Scientist: What is the target here?

Colleague: It is a thioesterase from Hydrocarboniphaga effusa, possibly just one domain of it. Thioesterases are enzymes that cleave thioester bonds. The target sequence is: MLSLVAEARSRYFASLGYDEDAVEGLATTITDVLWLYKAEAFHGDVLSVEMVADDYNKYGFDLLYRMTRKSDGREIGRGKHGIVFIDLQQRKVARVPPQFRVKADALGN

Scientist: Which part of it does the binder sit on?

Colleague: Mostly one exposed strand, from Thr29 to Tyr37, with Lys38 just after it. Around that lie Arg78 to Lys80, Val84, Ile86, Arg91 to Val93, and the loop residues Asn57 and Tyr59. So the site mixes greasy side chains, such as Leu34 and Leu36, with many positive ones.

Scientist: And the binder we begin from?

Colleague: A 78-residue minibinder, our first baseline: MKEYVIDKPFKIKQIGEDIFVIELETTKGEKIVFIVRLNEFIKTNEDILKQLIKTLKQVLGEEFSVEKNSDGTYKIIQ

Predicted starting complex, target first:
């Protein structure tokens, strides 16, 4: 379950044109993981993962996830990653890049 | 707002110095896993800790606050 969510996170950044370690010159790190298990998924299930960036603060945001089984629409689970931007050259947290937020807002319906 | 309804006791398990795992159950028997990592970047930044407190309140239903230590780091207290 959580490895599938980590894959989805990478695809989220890729859909905005980024590597998760190179977003407008910044890296990202995860502060927290929250997952609610609603139902079991079985081998062969085809799962849909919806993702949206929300709950912004100065240095980061939550990437929200909702996972459903395509065959019957059953919600398998939902959760989030807390994400913070890091300036690796200065070795400190960095503000959410404005261009990231513009792209994320345009995608996140 | 996301809603997580719990009314059972929870336990916090610490892994190493900076990772905390909280396992919970909703009133419907649904499992929740919450993992928090408090590395050096996180524990020195009040805004990030306040965001974590919002998640803690949402998940645990309890009030938490941030207290500044004399060395400039912050801690979360109940």
């Amino acid at each position: 379950m959580l490895s599938l969510v980590a894959e989805a996170r990478s695809r989220y950044f890729a859909s905005l044109g980024y590597d998760e370690d190179a977003v407008e010159g910044l890296a990202t790190t995860i502060t927290d993981v929250l997952w609610l298990y609603k139902a079991e998924a079985f081998h062969g299930d085809v799962l849909s993962v919806e993702m949206v960036a929300d709950d912004y603060n100065k240095y980061g945001f939550d990437l929200l996830y909702r996972m459903t089984r395509k065959s019957d629409g059953r919600e398998i689970g939902r959760g989030k990653h807390g994400i913070v931007f890091i300036d690796l050259q200065q070795r400190k947290v960095a503000r959410v890049p404005p261009q990231f937020r513009v792209k994320a807002d345009a995608l996140g319906n | 707002m996301k809603e997580y309804v719990i009314d059972k006791p929870f336990k916090i398990k610490q892994i190493g110095e900076d990772i905390f795992v909280i396992e919970l159950e909703t009133t419907k028997g649904e499992k929740i896993v919450f993992i928090v990592r408090l590395n050096e970047f996180i524990k020195t930044n009040e805004d990030i800790l306040k965001q974590l407190i919002k998640t803690l309140k949402q998940v645990l239903g309890e009030e938490f606050s941030v207290e500044k230590n004399s060395d400039g780091t912050y801690k979360i207290i109940q």

Its third strand, around residues 30 to 37, lines up with the target strand through backbone hydrogen bonds, and its two helices cover the neighboring surface. The structures are all models, and whether a mutation helps, hurts or does nothing is likewise a computed judgment, not a measurement.

Scientist: Start with V59W, in the second helix. What does swapping valine for tryptophan do?

Colleague: It is predicted to be strongly deleterious, so Val59 stays. Valine packs on the target's Leu34. Tryptophan keeps that contact and adds Lys80, while Asn45 elsewhere in the binder loses its contact with the target's Tyr59. The listed contacts don't account for so large a drop; my inference is that the much bigger side chain fits poorly here.

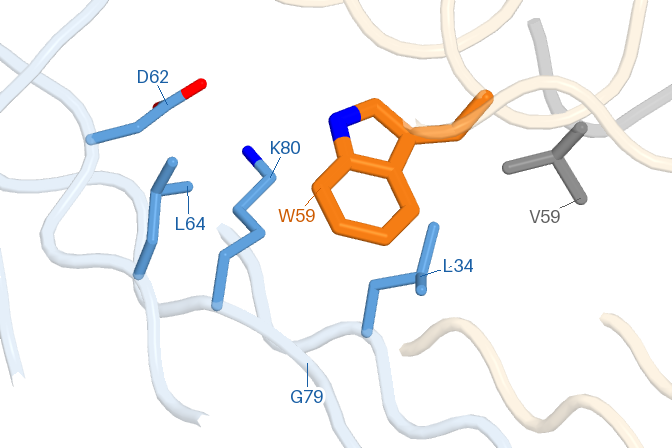
V59W, with the old side chain in gray, the new one in orange and the target's Leu34, Asp62, Leu64, Gly79 and Lys80 in blue. In every panel, a dashed line is a polar contact in that particular model; some don't hold up in repeat predictions, and the text doesn't count them.

Scientist: Next is D47A, at the other end of that helix. Does removing the acid matter?

Colleague: The predicted effect is neutral, and the baseline is unchanged. Asp47 forms a salt bridge with the target's Lys58 and packs on Tyr59. Alanine keeps only the Tyr59 contact. In the same model, the binder's Glu3 gains a salt bridge with Arg78 and Arg37 a hydrogen bond to Thr29, which perhaps offsets the lost charge pair.

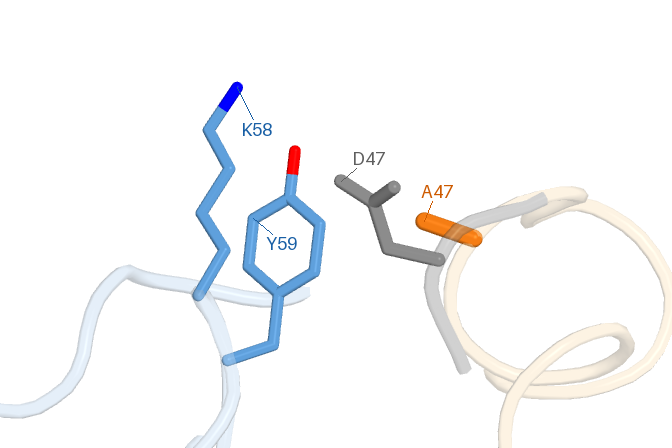
D47A, shown with the target's Lys58 and Tyr59.

Scientist: What about R37Y, at the end of the third strand?

Colleague: This variant is a better predicted binder, so R37Y is carried forward. Arg37 touches the target only through a backbone hydrogen bond with Thr31. Tyrosine keeps that bond, and its side chain now packs on Ile30 and Thr31. A likely reason is that an aromatic ring covers this surface where the arginine side chain makes no listed contact.

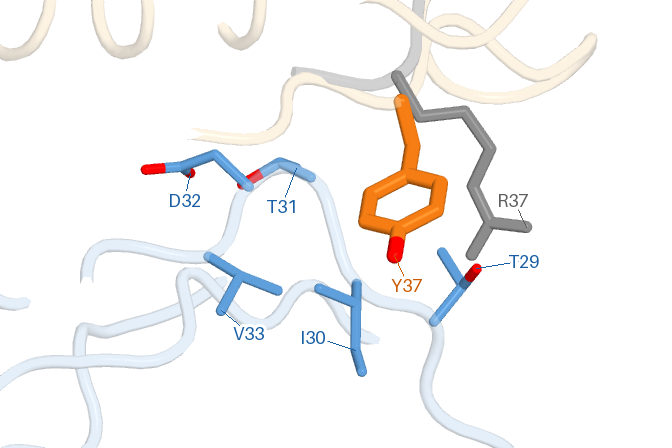
R37Y, shown with the target's Thr29, Ile30, Thr31, Asp32 and Val33.

Scientist: With Tyr37 in the baseline, consider F34Y, in the middle of the same strand. It adds one hydroxyl to the ring.

Colleague: It is computed to be neutral, so Phe34 remains. Phenylalanine packs on the target's Asp32 and Leu34. Tyrosine keeps both, touches Val33 as well, and gains a hydrogen bond to Asp32. Presumably the ring does most of the work in either case, and the extra polar contact adds little.

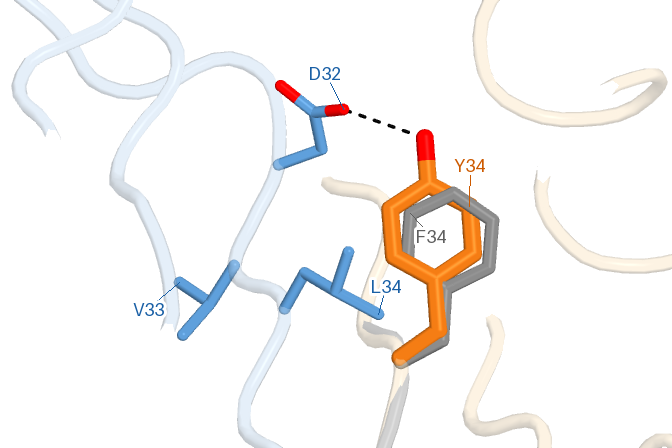
F34Y, shown with the target's Asp32, Val33 and Leu34.

Scientist: Then Q51R, in the second helix. Does a positive charge help there?

Colleague: It makes no clear difference in the predictions, and Gln51 stays. Glutamine packs on the target's Asn57. Arginine keeps that contact and adds packing on Phe61, a hydrogen bond to the Phe61 backbone and a salt bridge with Asp62. Elsewhere the binder's Tyr4 loses Leu34, though Met1 picks it up. The richer contact list doesn't become a better prediction; one possible reason is that charge pairs at a watery edge often gain little overall.

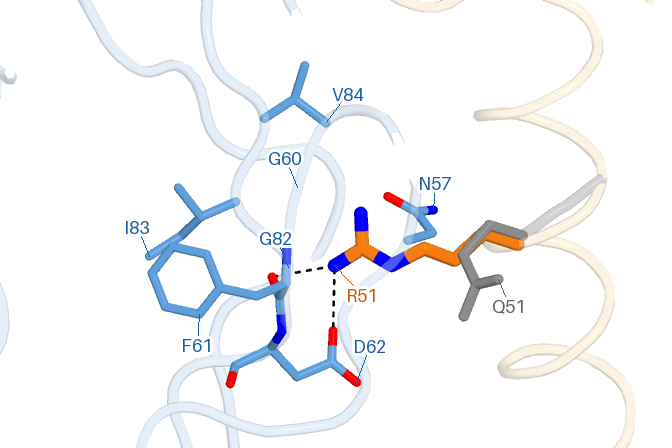
Q51R, shown with the target's Asn57, Gly60, Phe61, Asp62, Gly82, Ile83 and Val84.

Scientist: Q58E is also in the second helix, right beside Val59. What does the acid do?

Colleague: It is predicted to be beneficial, and Q58E joins R37Y in the baseline. Yet neither the glutamine nor the glutamate has a steady contact with the target. Elsewhere the binder's Glu30 gains packing on Leu36 and Tyr4 loses Leu34, a small trade that hardly explains the gain. The reason stays open.

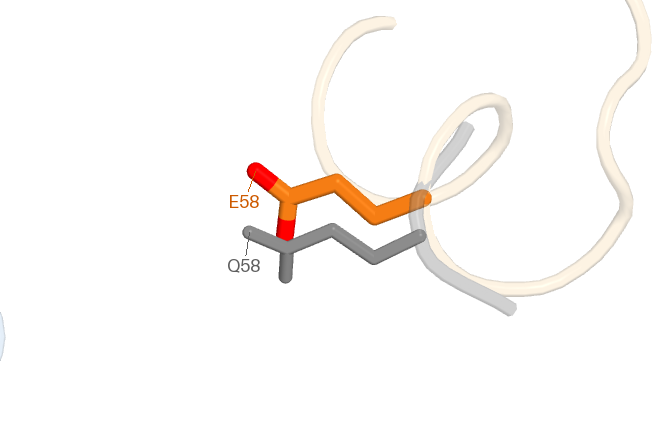
Q58E, with no target residue close enough to be drawn.

Scientist: Now I32D, in the third strand. What happens when isoleucine becomes an acid?

Colleague: The predicted effect is strongly negative, so Ile32 is kept. Isoleucine packs on the target's Leu36. Aspartate still lies against Leu36, but the whole pose shifts, and the backbone hydrogen bond between the binder's Lys31 and the target's Tyr37 disappears. Glu30 also loses Leu36, and Met1 loses Arg78. The likely cause is a charged group placed against a greasy leucine.

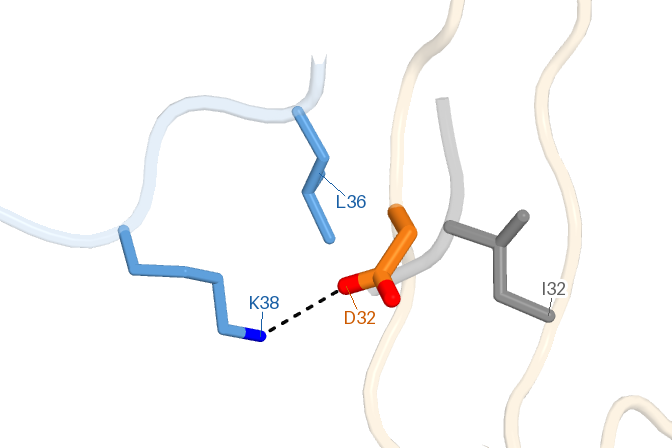
I32D, with the old binder laid onto the new pose and the target's Leu36 and Lys38 drawn.

Scientist: E3F is in the loop near the start of the chain. How does an aromatic ring do in place of the acid?

Colleague: It is a poorer predicted binder, and Glu3 stays. In the current baseline Glu3 holds a salt bridge with the target's Arg78. Phenylalanine can't form one and finds no steady contact of its own. Losing a charge pair next to a positive residue is the plausible explanation.

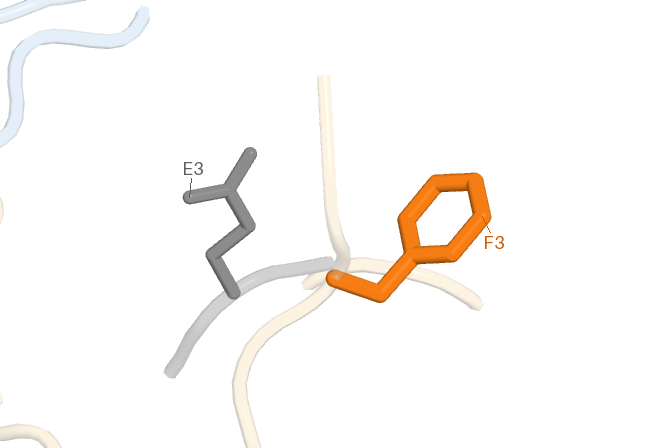
E3F, with the old binder laid onto the new pose and no target residue close enough to be drawn.

Scientist: What about I35Y, back in the third strand?

Colleague: That mutation is computed to be favorable, so the baseline now carries R37Y, Q58E and I35Y. Ile35 contributes a backbone hydrogen bond with the target's Val33. Tyrosine keeps it and adds side-chain packing on Val33 and Leu2, while the neighboring Ile32 gains Leu34. The larger aromatic side chain probably helps by covering more greasy surface.

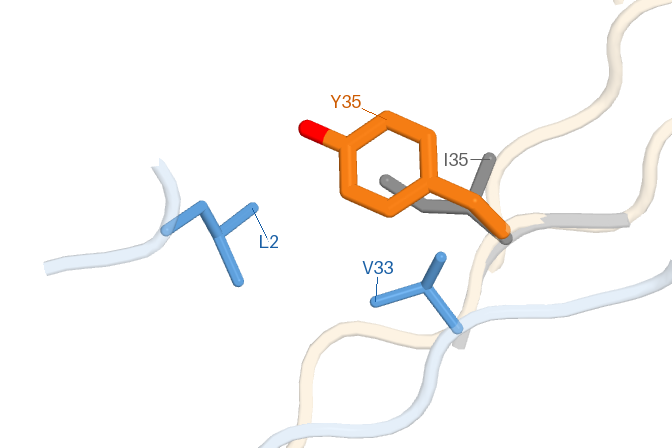
I35Y, shown with the target's Leu2 and Val33.

Scientist: The strand has changed since F34Y was first tried. Does F34Y behave differently on this baseline?

Colleague: No, it comes out neutral again, and Phe34 stays. The tyrosine makes the same gains as before, a hydrogen bond to Asp32 and packing on Val33. This time the pose shifts: Glu3 trades its salt bridge with Arg78 for one with Lys38, and Tyr4 gains Leu36 and a hydrogen bond to Lys38. Meanwhile Glu30 loses Leu36, and Val33 of the binder loses the target's Tyr37. Those gains and losses seem to balance.

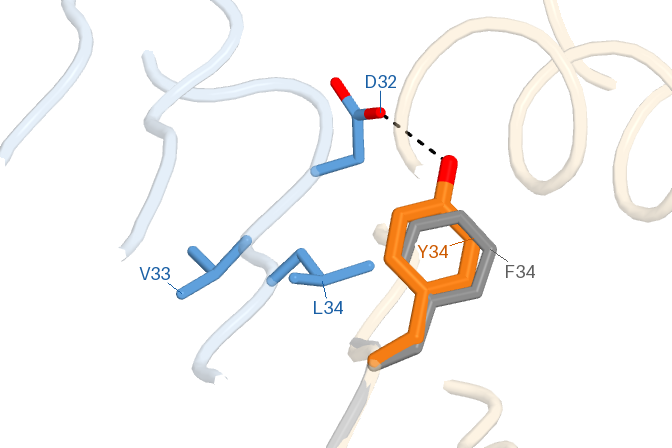
F34Y on the newer baseline, shown with the target's Asp32, Val33 and Leu34.

Scientist: And Q51R, also tried again on the newer baseline?

Colleague: Neutral once more, so Gln51 remains. Arginine keeps Asn57 and now reaches Asp55 and Asp62 with salt bridges, plus a hydrogen bond to the Asp55 backbone. Against that, Glu30 loses Leu36 and Ile32 loses Leu34. As before, new charge pairs bring no predicted gain, perhaps because greasy contacts are given up elsewhere.

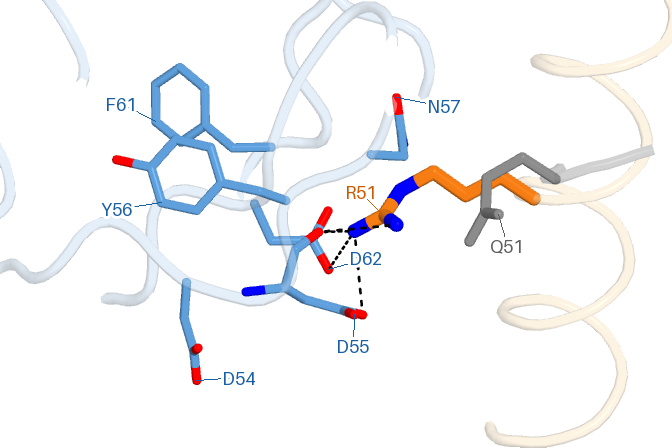
Q51R on the newer baseline, shown with the target's Asp54, Asp55, Tyr56, Asn57, Phe61 and Asp62.

Scientist: K31N shortens a side chain in the third strand and removes its charge. What is its effect?

Colleague: The variant is predicted to be on a par with the baseline, which keeps Lys31. The contact here is a backbone hydrogen bond with the target's Tyr37, and asparagine preserves it. Since the bond comes from the backbone, the side chain probably matters little. Gln51 loses Asn57 in this model, without visible cost.

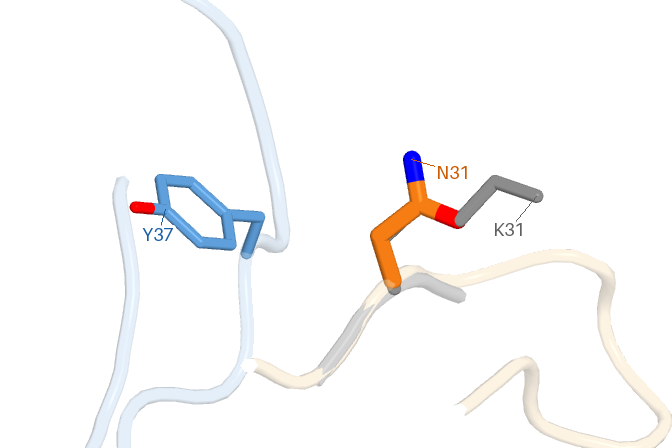
K31N, shown with the target's Tyr37.

Scientist: Y4L, in the loop near the start of the chain, swaps an aromatic for a smaller greasy residue. How does that fare?

Colleague: It is computed to be unfavorable, so Tyr4 stays. Tyrosine makes only marginal contact with the target's Leu34 and Leu36. Leucine packs on Leu36, and Met1 takes up Leu34, so the contacts alone don't predict a loss. Perhaps the bigger aromatic ring gives cover that leucine can't.

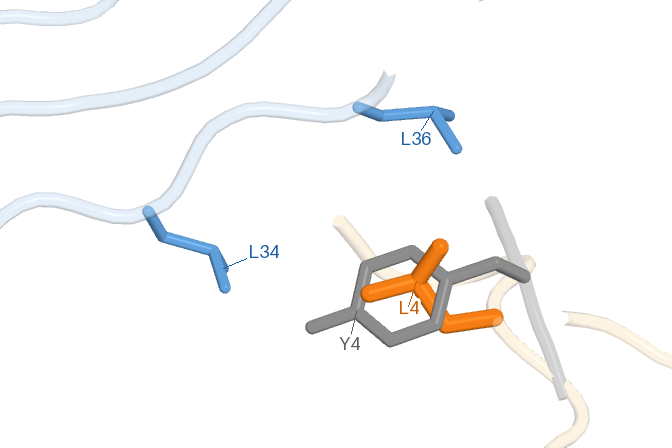
Y4L, shown with the target's Leu34 and Leu36.

Scientist: N45Y is in the loop between the two helices. Does an aromatic help there?

Colleague: Its predicted effect is neutral, and Asn45 is retained. Asparagine packs on the target's Val93, whereas tyrosine finds no steady contact. The pose shifts too: Glu3 swaps Arg78 for Lys38, Tyr4 gains Leu36 and a hydrogen bond to Lys38, Glu30 loses Leu36, and Tyr35 loses Leu2. Gains near Lys38 may make up for the losses.

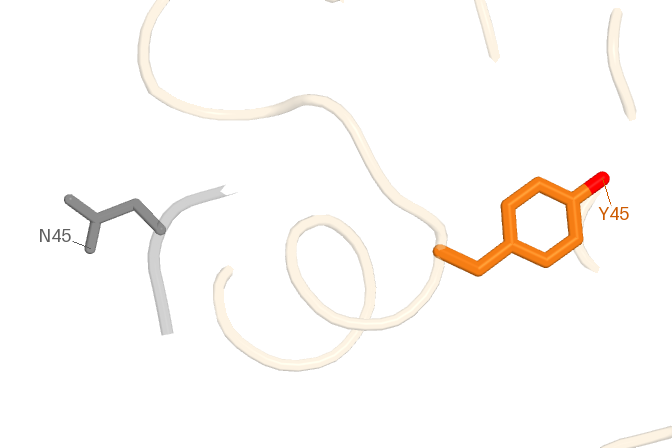
N45Y, with the old binder laid onto the new pose and no target residue close enough to be drawn.

Scientist: What does I53V do, trimming one carbon in the second helix?

Colleague: Nothing noticeable: it is predicted to be neutral, and Ile53 stays. Neither side chain has a steady contact with the target, and the two are close in size and character, so little change is expected.

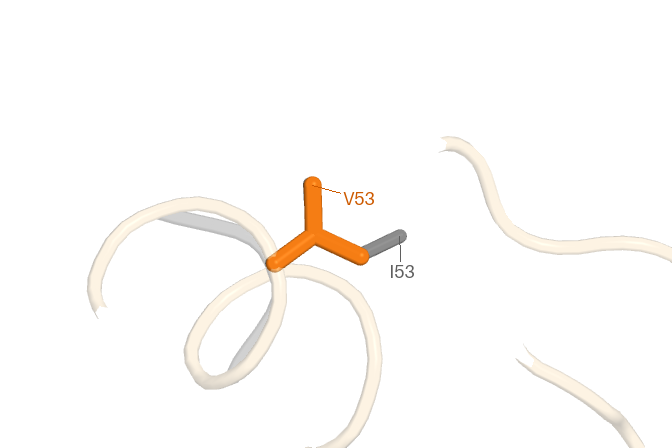
I53V, with no target residue close enough to be drawn.

Scientist: I48F is in the same helix. Can a ring replace isoleucine?

Colleague: The prediction shows no real difference, and Ile48 is kept. Isoleucine packs on the target's Tyr59, Val84 and Val93, while phenylalanine has no steady contact. Tyr35 also loses Leu2, Phe41 loses Lys92 and Leu52 loses Asp32. With so much lost, a neutral result is surprising, and the contacts don't explain it.

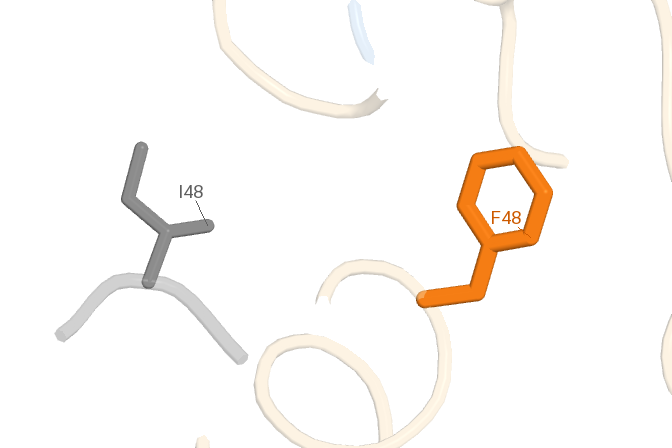
I48F, with the old binder laid onto the new pose and no target residue close enough to be drawn.

Scientist: And I32T, a smaller and more polar residue in the third strand?

Colleague: It is predicted to be strongly deleterious, so Ile32 remains. Isoleucine packs on the target's Leu34 and Leu36, but with threonine the model no longer settles on a trustworthy way of binding. Threonine likely offers too little greasy surface for those leucines.

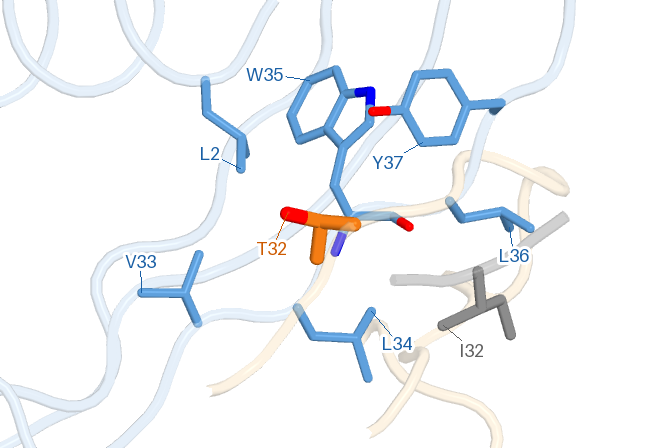
I32T, with the variant laid onto the earlier design's pose and the target's Leu2, Val33, Leu34, Trp35, Leu36 and Tyr37 drawn.

Scientist: Where does that leave the best design?

Colleague: It is the start plus R37Y, Q58E and I35Y, computed to be a far better binder than the start, with a confidently modelled interface: MKEYVIDKPFKIKQIGEDIFVIELETTKGEKIVFYVYLNEFIKTNEDILKQLIKTLKEVLGEEFSVEKNSDGTYKIIQ

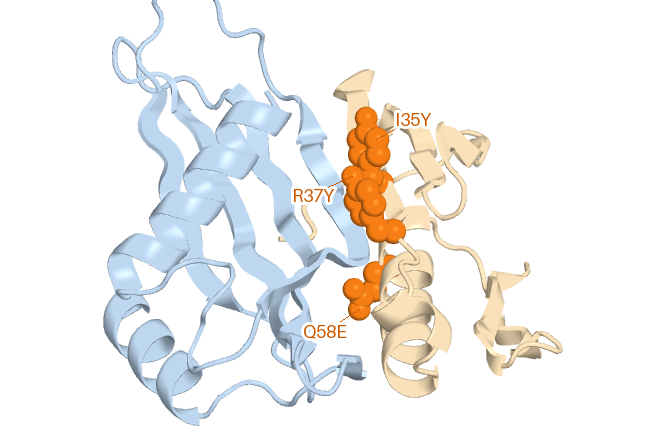
The whole final complex, with the target in pale blue, the binder in pale orange and the side chains that differ from the start as orange spheres.

Scientist: So what does this target want from a binder?

Colleague: The predictions favor a strand that pairs with the target's Thr31 to Tyr37 through its backbone and carries the right side chains. Position 32 needs a greasy one against Leu34 and Leu36; both aspartate and threonine fail badly there. Positions 35 and 37 favor tyrosine over the original isoleucine and arginine, and position 34 accepts phenylalanine or tyrosine equally.

Scientist: And outside the strand?

Colleague: Keep an acid at position 3, facing Arg78, and an aromatic at position 4, where leucine does worse. Keep valine at 59 and avoid tryptophan. Glutamate at 58 is favored, for reasons the contacts don't show. Positions 31, 45, 47, 48, 51 and 53 tolerate the changes tried. Phe41 and Ile42 also touch the target, but no variant tests them. Above all, avoid putting polar or charged groups against the leucines, and don't assume that an added salt bridge improves the prediction: Q51R gains them on two baselines and is neutral both times.